# A helical minibinder for a DUF4287 domain-containing protein

The target, a DUF4287 domain-containing protein, presents two kinds of chemistry side by side: a hydrophobic patch of proline, methionine, isoleucine and phenylalanine, and a stretch rich in lysine and arginine. A small helical binder has to accommodate both, and any polar group it buries needs a partner to replace the water it loses.

Target sequence: MEGYQTQGGYSMNPKDMEKAIIRNLVDKTGRSLEQWLVVLRDTDLSRKRELKDYLKTVHGVGHFQAQTIVKFYFLD

Starting binder: SEEEEENEEIIKIIRKAEERLYNISLLLFHNLKEIEKRAGDGMPEEVKKLIKTLKKIRNILDKIEDELDELEEELED

Predicted complex (target, then binder):
């Protein structure tokens, strides 16, 4: 379990970047991931691009936040 | 049916490609943030053009993911 000290200053892998996006969703967008999933569930939209566009245009969500939210919506 | 089994295998390949594109998009996002942070307010015009081009590439990657998603949905029908 020694990798943390040797990884200081390394570029993050995609999973760490994803976790940071999720962790910061409340501060950046006003809703947690779980809250966004409820919002999307309540729409009539079923396509990834429609859901991403809905988040971006209706709620002003940033590109990468919307991408991540929709990814987890279809994993659910 | 045999056709349904073949479609499921193709769908798995498409989903793996989508996951890889998503990961590349996140790496591009990180690299763009680092370039912008290091360049600052006085960045050269060539760096500004590079950043603009990388943002265009990011949008193309998202479009490719959308196309793969549409193909996946067609096979599921």
């Amino acid at each position: 379990m020694e990798g943390y000290q040797t990884q200081g200053g390394y570029s993050m892998n995609p999973k760490d970047m994803e976790k940071a996006i999720i962790r910061n969703l409340v501060d950046k967008t006003g809703r947690s991931l779980e809250q966004w999933l409820v919002v999307l569930r309540d729409t009539d939209l079923s396509r990834k691009r429609e859901l991403k566009d809905y988040l971006k245009t209706v709620h002003g969500v940033g590109h990468f936040q919307a991408q991540t939210i929709v990814k987890f919506y279809f994993l659910d | 049916s045999e056709e349904e089994e073949e479609n499921e295998e193709i769908i798995k390949i498409i989903r793996k490609a989508e996951e890889r594109l998503y990961n590349i998009s996140l790496l591009l996002f990180h690299n763009l943030k680092e370039i912008e942070k290091r360049a600052g307010d006085g960045m050269p015009e060539e760096v500004k053009k590079l950043i603009k081009t990388l943002k265009k590439i990011r949008n193309i990657l998202d479009k490719i993911e959308d196309e793969l998603d549409e193909l996946e949905e067609e096979l599921e029908d």

All structures and outcomes here are computed, not measured, and real binding may differ. At the start, the binder's first helix lays Tyr22 against target Glu18, Gln67, Thr68 and Lys71, and Leu26 against target Pro14. Its second helix offers carboxylates to target Arg47, Lys48 and Lys52. Each round makes swaps in the binder and is compared with the parent, the best design so far.

1. Incorporating L26I, H30L and R58Y is predicted to reduce affinity. In the parent, Leu26 touches target Pro14, His30 touches target Met17, and Arg58 rests on target His63 and Phe64. The variant has no reliable pose, so the loss cannot be traced to any one contact. The parent stays.

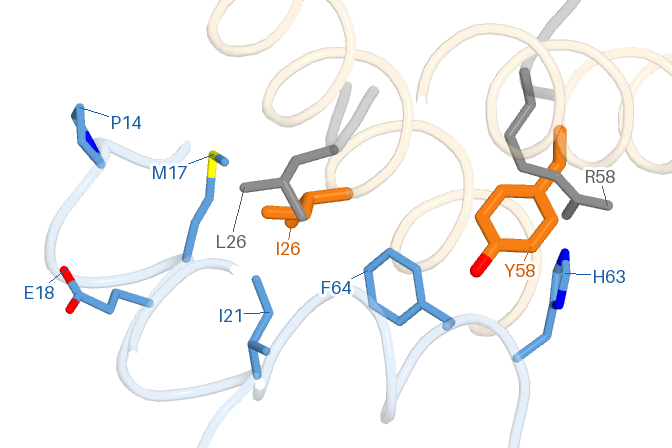
L26I and R58Y near target Pro14, Met17, His63 and Phe64, with old side chains gray, new ones orange and target residues blue. The close-ups each come from a single predicted structure, whose polar contacts are dashed; the text goes by what most predictions agree on, which may be fewer bonds.

2. For F29L, N31G and E70D, the predicted binding outlook is positive. In the first helix, Leu29 keeps the phenylalanine's contact with target Phe64 and adds Ile21, while Leu26 gains target Met17. In the second, Asp70 and Asp69 form salt bridges with target Arg47. Position 31 has no lasting contact either way. Better hydrophobic fit and better charge pairing may both contribute, and this variant becomes the parent.

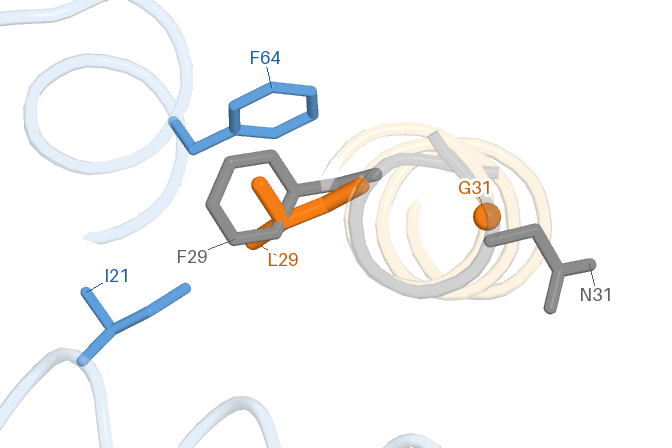
F29L and N31G, shown with target Ile21 and Phe64.

3. Together, N23E and L29Q are expected to weaken the complex. Glu23 still touches target Pro14, but Gln29 holds only Phe64 and lets go of Ile21. The binder shifts, gaining polar contacts elsewhere while Leu26 leaves target Pro14 and Met17 and Ser25 loses its hydrogen bond to target Gln67. An amide probably suits the hydrophobic patch less well than leucine. The parent stays.

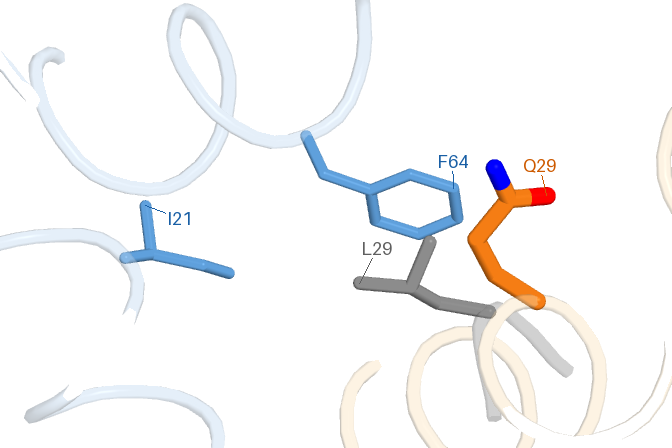
L29Q beside target Ile21 and Phe64.

4. The variant with S25L, R58V and D66N is predicted to bind far worse and is dropped. The swaps replace Ser25's hydroxyl at target Gln67, Arg58's long side chain at target His63 and Phe64, and Asp66's charge at target Arg49 and Lys52. No dependable pose emerges to show which matters.

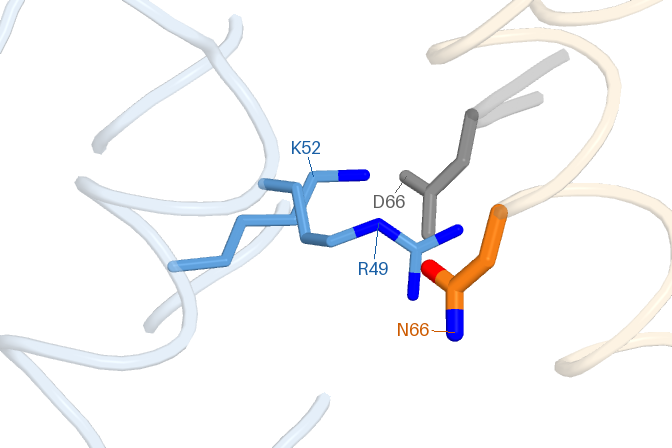
D66N beside target Arg49 and Lys52.

5. With H30N, M43E and E73V, predicted binding is up. Asn30 keeps target Met17 but gives up Met12, and neighboring Leu29 now reaches Met17 too. Val73 loses the glutamate's salt bridge and merely grazes target Arg47, while loop position 43 stays clear of the target. A smaller residue at 30 may let Leu29 settle closer, though no swap is isolated. This is the new parent.

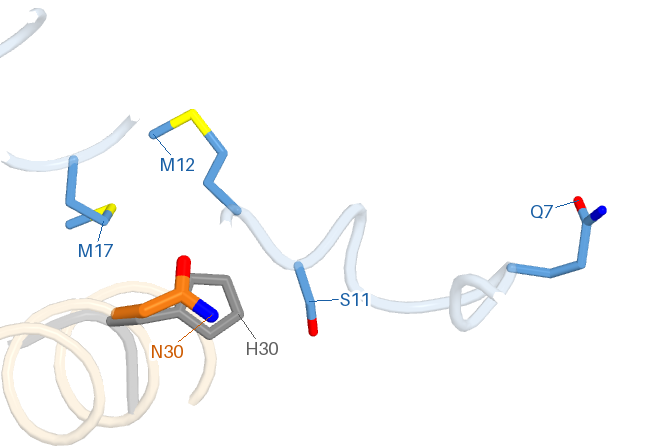
H30N among target Gln7, Ser11, Met12 and Met17.

6. The sequence containing L29R and E65D is modelled as binding far more loosely, with no credible pose. Arginine brings charge to the place where Leu29 meets target Met17, Ile21 and Phe64. Aspartate shortens the side chain that pairs with target Lys52. Either could be costly, and the parent stays.

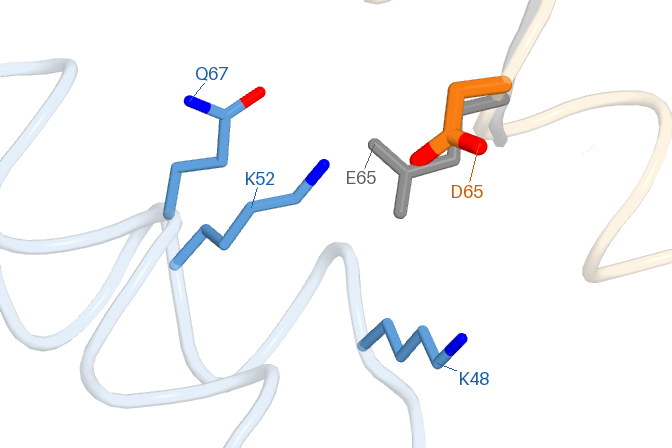
E65D with target Lys48, Lys52 and Gln67, the variant overlaid on the parent's pose.

7. Incorporating N23V and E34I is predicted to leave affinity about the same. Val23 touches target Pro14 as asparagine does, and Ile34 meets target Met12 where glutamate only brushes Tyr10. Asn30 also gains target Met12 and Asp62 pairs with target Lys56, but Leu26 loses target Glu18. The changes may offset one another, and the parent is kept.

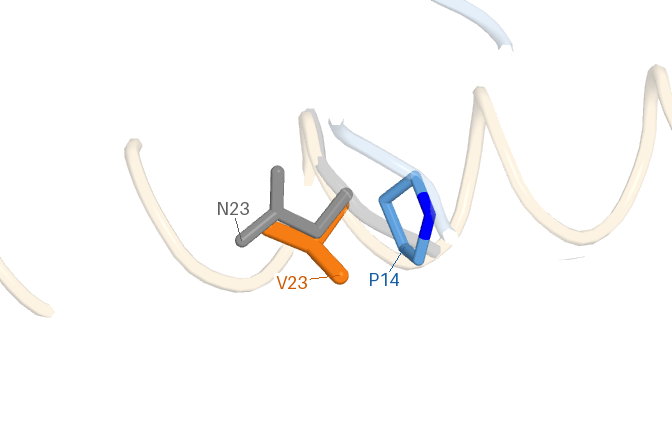
N23V beside target Pro14.

8. For R38S and D69N, the computed outlook is favorable. Position 38 makes no lasting contact before or after. Asp69 simply rests against target Lys48, whereas Asn69 also hydrogen-bonds to its backbone and touches target Phe74. A neutral amide may be easier than a carboxylate to tuck against the main chain. Glu65 gains packing on target Lys48 and loses its bridge to Lys52. The variant becomes the parent.

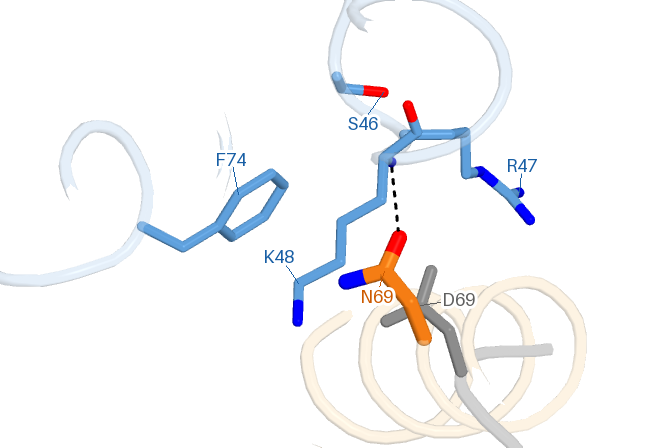
D69N among target Ser46, Arg47, Lys48 and Phe74.

9. The pair E9R and L27R is expected to weaken the complex greatly. Position 9 stays off the interface, but Arg27 abandons the contact that leucine makes with target Pro14. The pose moves, and Asn69 leaves target Phe74. Lost hydrophobic packing is a plausible cause, as is extra positive charge near a basic site. The parent stays.

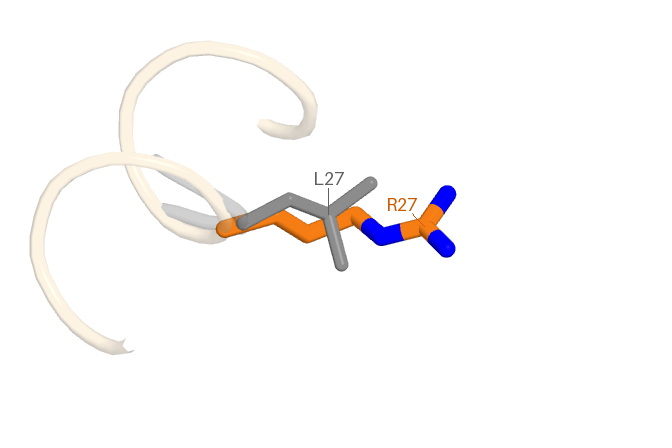
L27R, with the parent overlaid on the new pose and no target residue near enough to draw.

10. The N30E and K37Q variant is predicted to bind about as well as the parent, which is kept. Glu30 retains target Met17 and adds Tyr10, while position 37 remains out of contact. The extra touch brings no evident benefit, suggesting that position 30 tolerates different polar side chains.

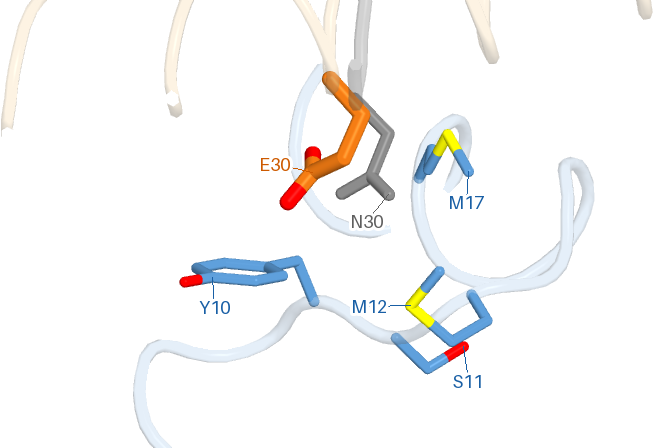
N30E among target Tyr10, Ser11, Met12 and Met17.

11. With L29K and E34F, predicted binding is sharply down, and no trustworthy pose is found. Phe34 adds bulk where glutamate skims target Tyr10, and Lys29 puts charge where leucine meets target Met17 and Phe64. Three polar replacements of Leu29 have now appeared in weaker designs, pointing to a hydrophobic preference, although each has a companion swap. The parent stays.

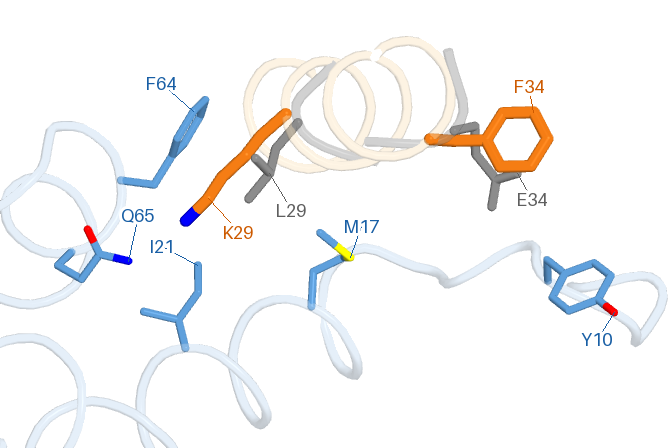
L29K and E34F with target Tyr10, Met17, Ile21 and Phe64, the variant overlaid on the parent's pose.

12. The sequence containing R15E, N23I and S38M is modelled as binding more loosely and is set aside. Ile23 keeps target Pro14, and positions 15 and 38 make no steady contact. Leu26 loses target Glu18 while Glu65 regains target Lys52. Leu26 suffers the same loss in the neutral round 7, so the contacts do not explain this decline.

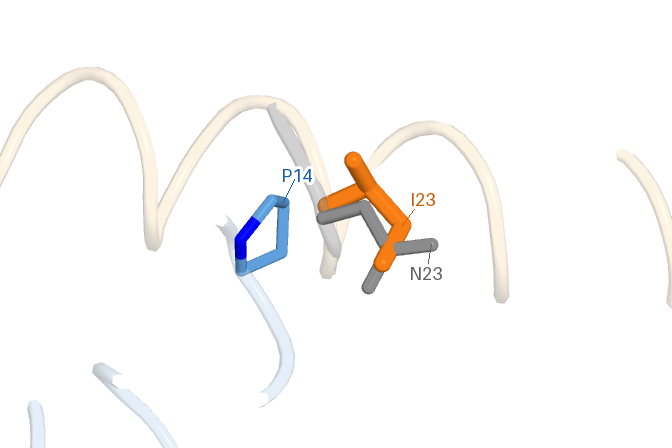
N23I beside target Pro14.

13. Incorporating N30G and D66N is predicted to boost affinity. Gly30 scarcely touches target Met12 and Met17, but Leu29 recovers target Ile21, perhaps because the helix can sit closer. In the second helix, Asn66 still lies against target Arg49 and trades the salt bridge to Lys52 for a hydrogen bond, while Glu65 takes up that bridge. D66N is therefore unlikely to account for round 4 alone. This variant becomes the parent.

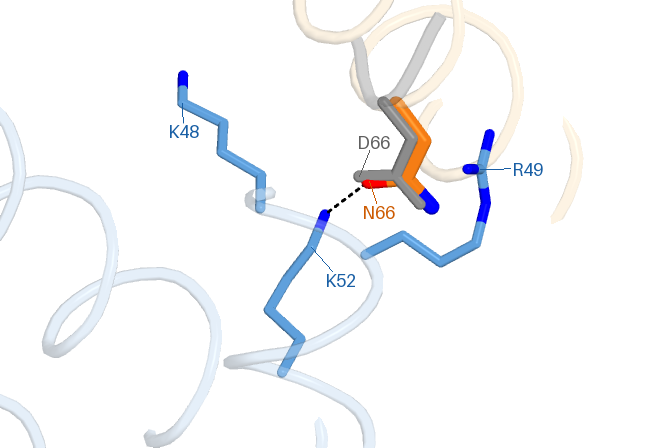
D66N among target Lys48, Arg49 and Lys52.

14. For S25L, E34I and N69D, the predicted outlook is strongly negative. Leu25 touches target Gln67 but cannot make serine's hydrogen bond. Ile34 moves from target Tyr10 to Met12. Asp69 exchanges the backbone hydrogen bond at target Lys48 for a salt bridge, and Glu65 loses that lysine. E34I is tolerated in round 7, so suspicion falls on the other two swaps. The parent stays.

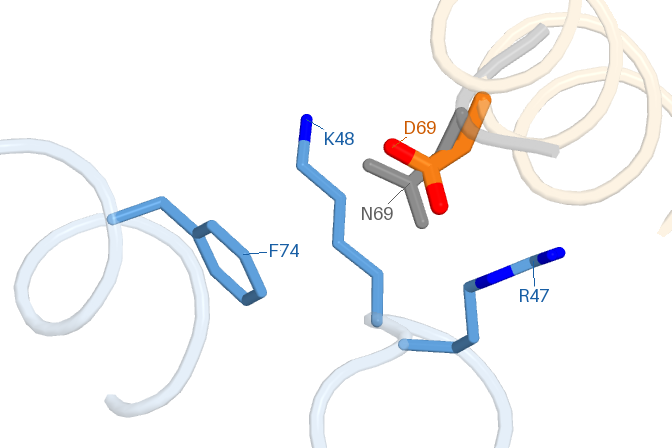
N69D with target Arg47, Lys48 and Phe74.

15. Together, R58F and D62E are expected to weaken the complex. Phe58 keeps target Phe64 but loses His63. The longer Glu62 still touches target His63 but pairs with Lys56 instead of Lys52. Despite new polar contacts elsewhere, Leu29 loses target Ile21, Glu65 loses target Lys48, and Arg15 comes close to that lysine's like charge. The original pair appears to seat the helices better, so the parent stays.

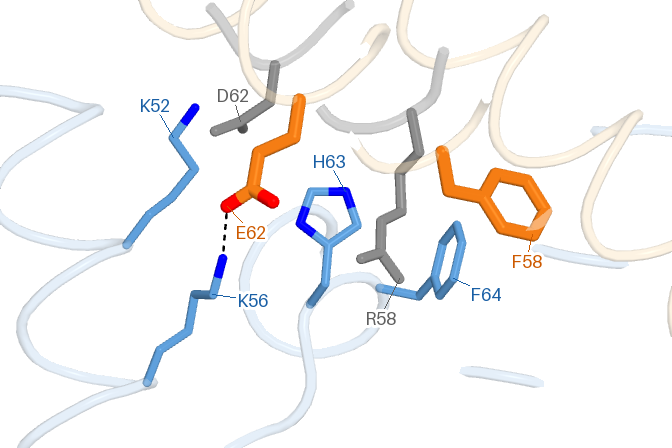
R58F and D62E with target Lys52, Lys56, His63 and Phe64.

16. The variant with S25L, K37A and N69D is predicted to bind far worse and is dropped. Position 37 has no contact to lose. Leu25 again forfeits the hydrogen bond to target Gln67, Glu65 again loses target Lys48, and Leu26 loses target Glu18. This time Asp69 keeps the backbone hydrogen bond, so breaking it cannot explain both this result and round 14. S25L is common to three large declines but is never tested alone.

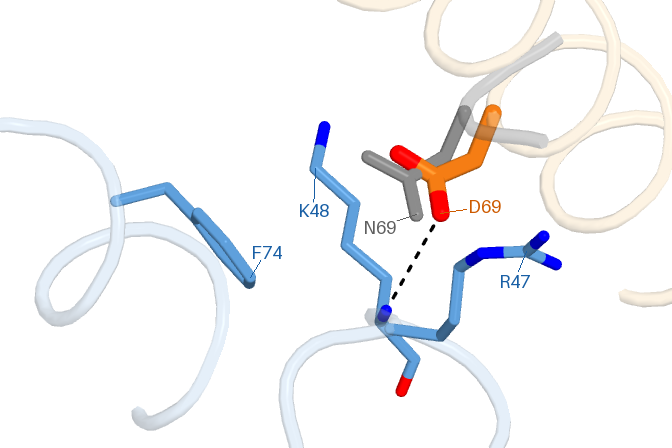
N69D shown against target Arg47, Lys48 and Phe74.

The best design is the one from round 13, which has a confidently modelled interface and is predicted to bind far better than the start. It carries F29L, H30G, N31G, R38S, M43E, D66N, D69N, E70D and E73V.

Final binder: SEEEEENEEIIKIIRKAEERLYNISLLLLGGLKEIEKSAGDGEPEEVKKLIKTLKKIRNILDKIENELNDLEVELED

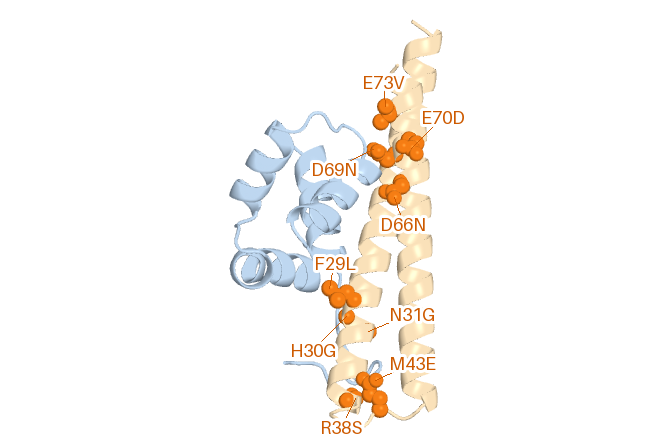
The final complex, with the target pale blue, the binder pale orange and side chains that differ from the start as orange spheres.

## What the predictions favor

On the first helix, the predictions favor leucines at 26, 27 and 29, which together cover target Pro14, Met17, Ile21 and Phe64, with little bulk beside them at 30. Ser25 supplies a small hydrogen-bonding group for target Gln67. Tyr22, which is never varied, combines ring packing with hydrogen bonds to target Glu18 and Thr68.

On the second helix, they favor Arg58 against target His63 and Phe64, followed by a mixture of acids and amides. Asp62, Glu65 and Asp70 pair with target Arg47, Lys48, Arg49 and Lys52, while neutral Asn66 and Asn69 hydrogen-bond to target Lys52 and the backbone of Lys48.

They disfavor polar or charged side chains at 29, arginine at 27, leucine at 25 and hydrophobic replacements for Arg58. Nor do they reward placing an acid opposite every basic residue. Because the swaps always come in groups, each of these preferences is an inference.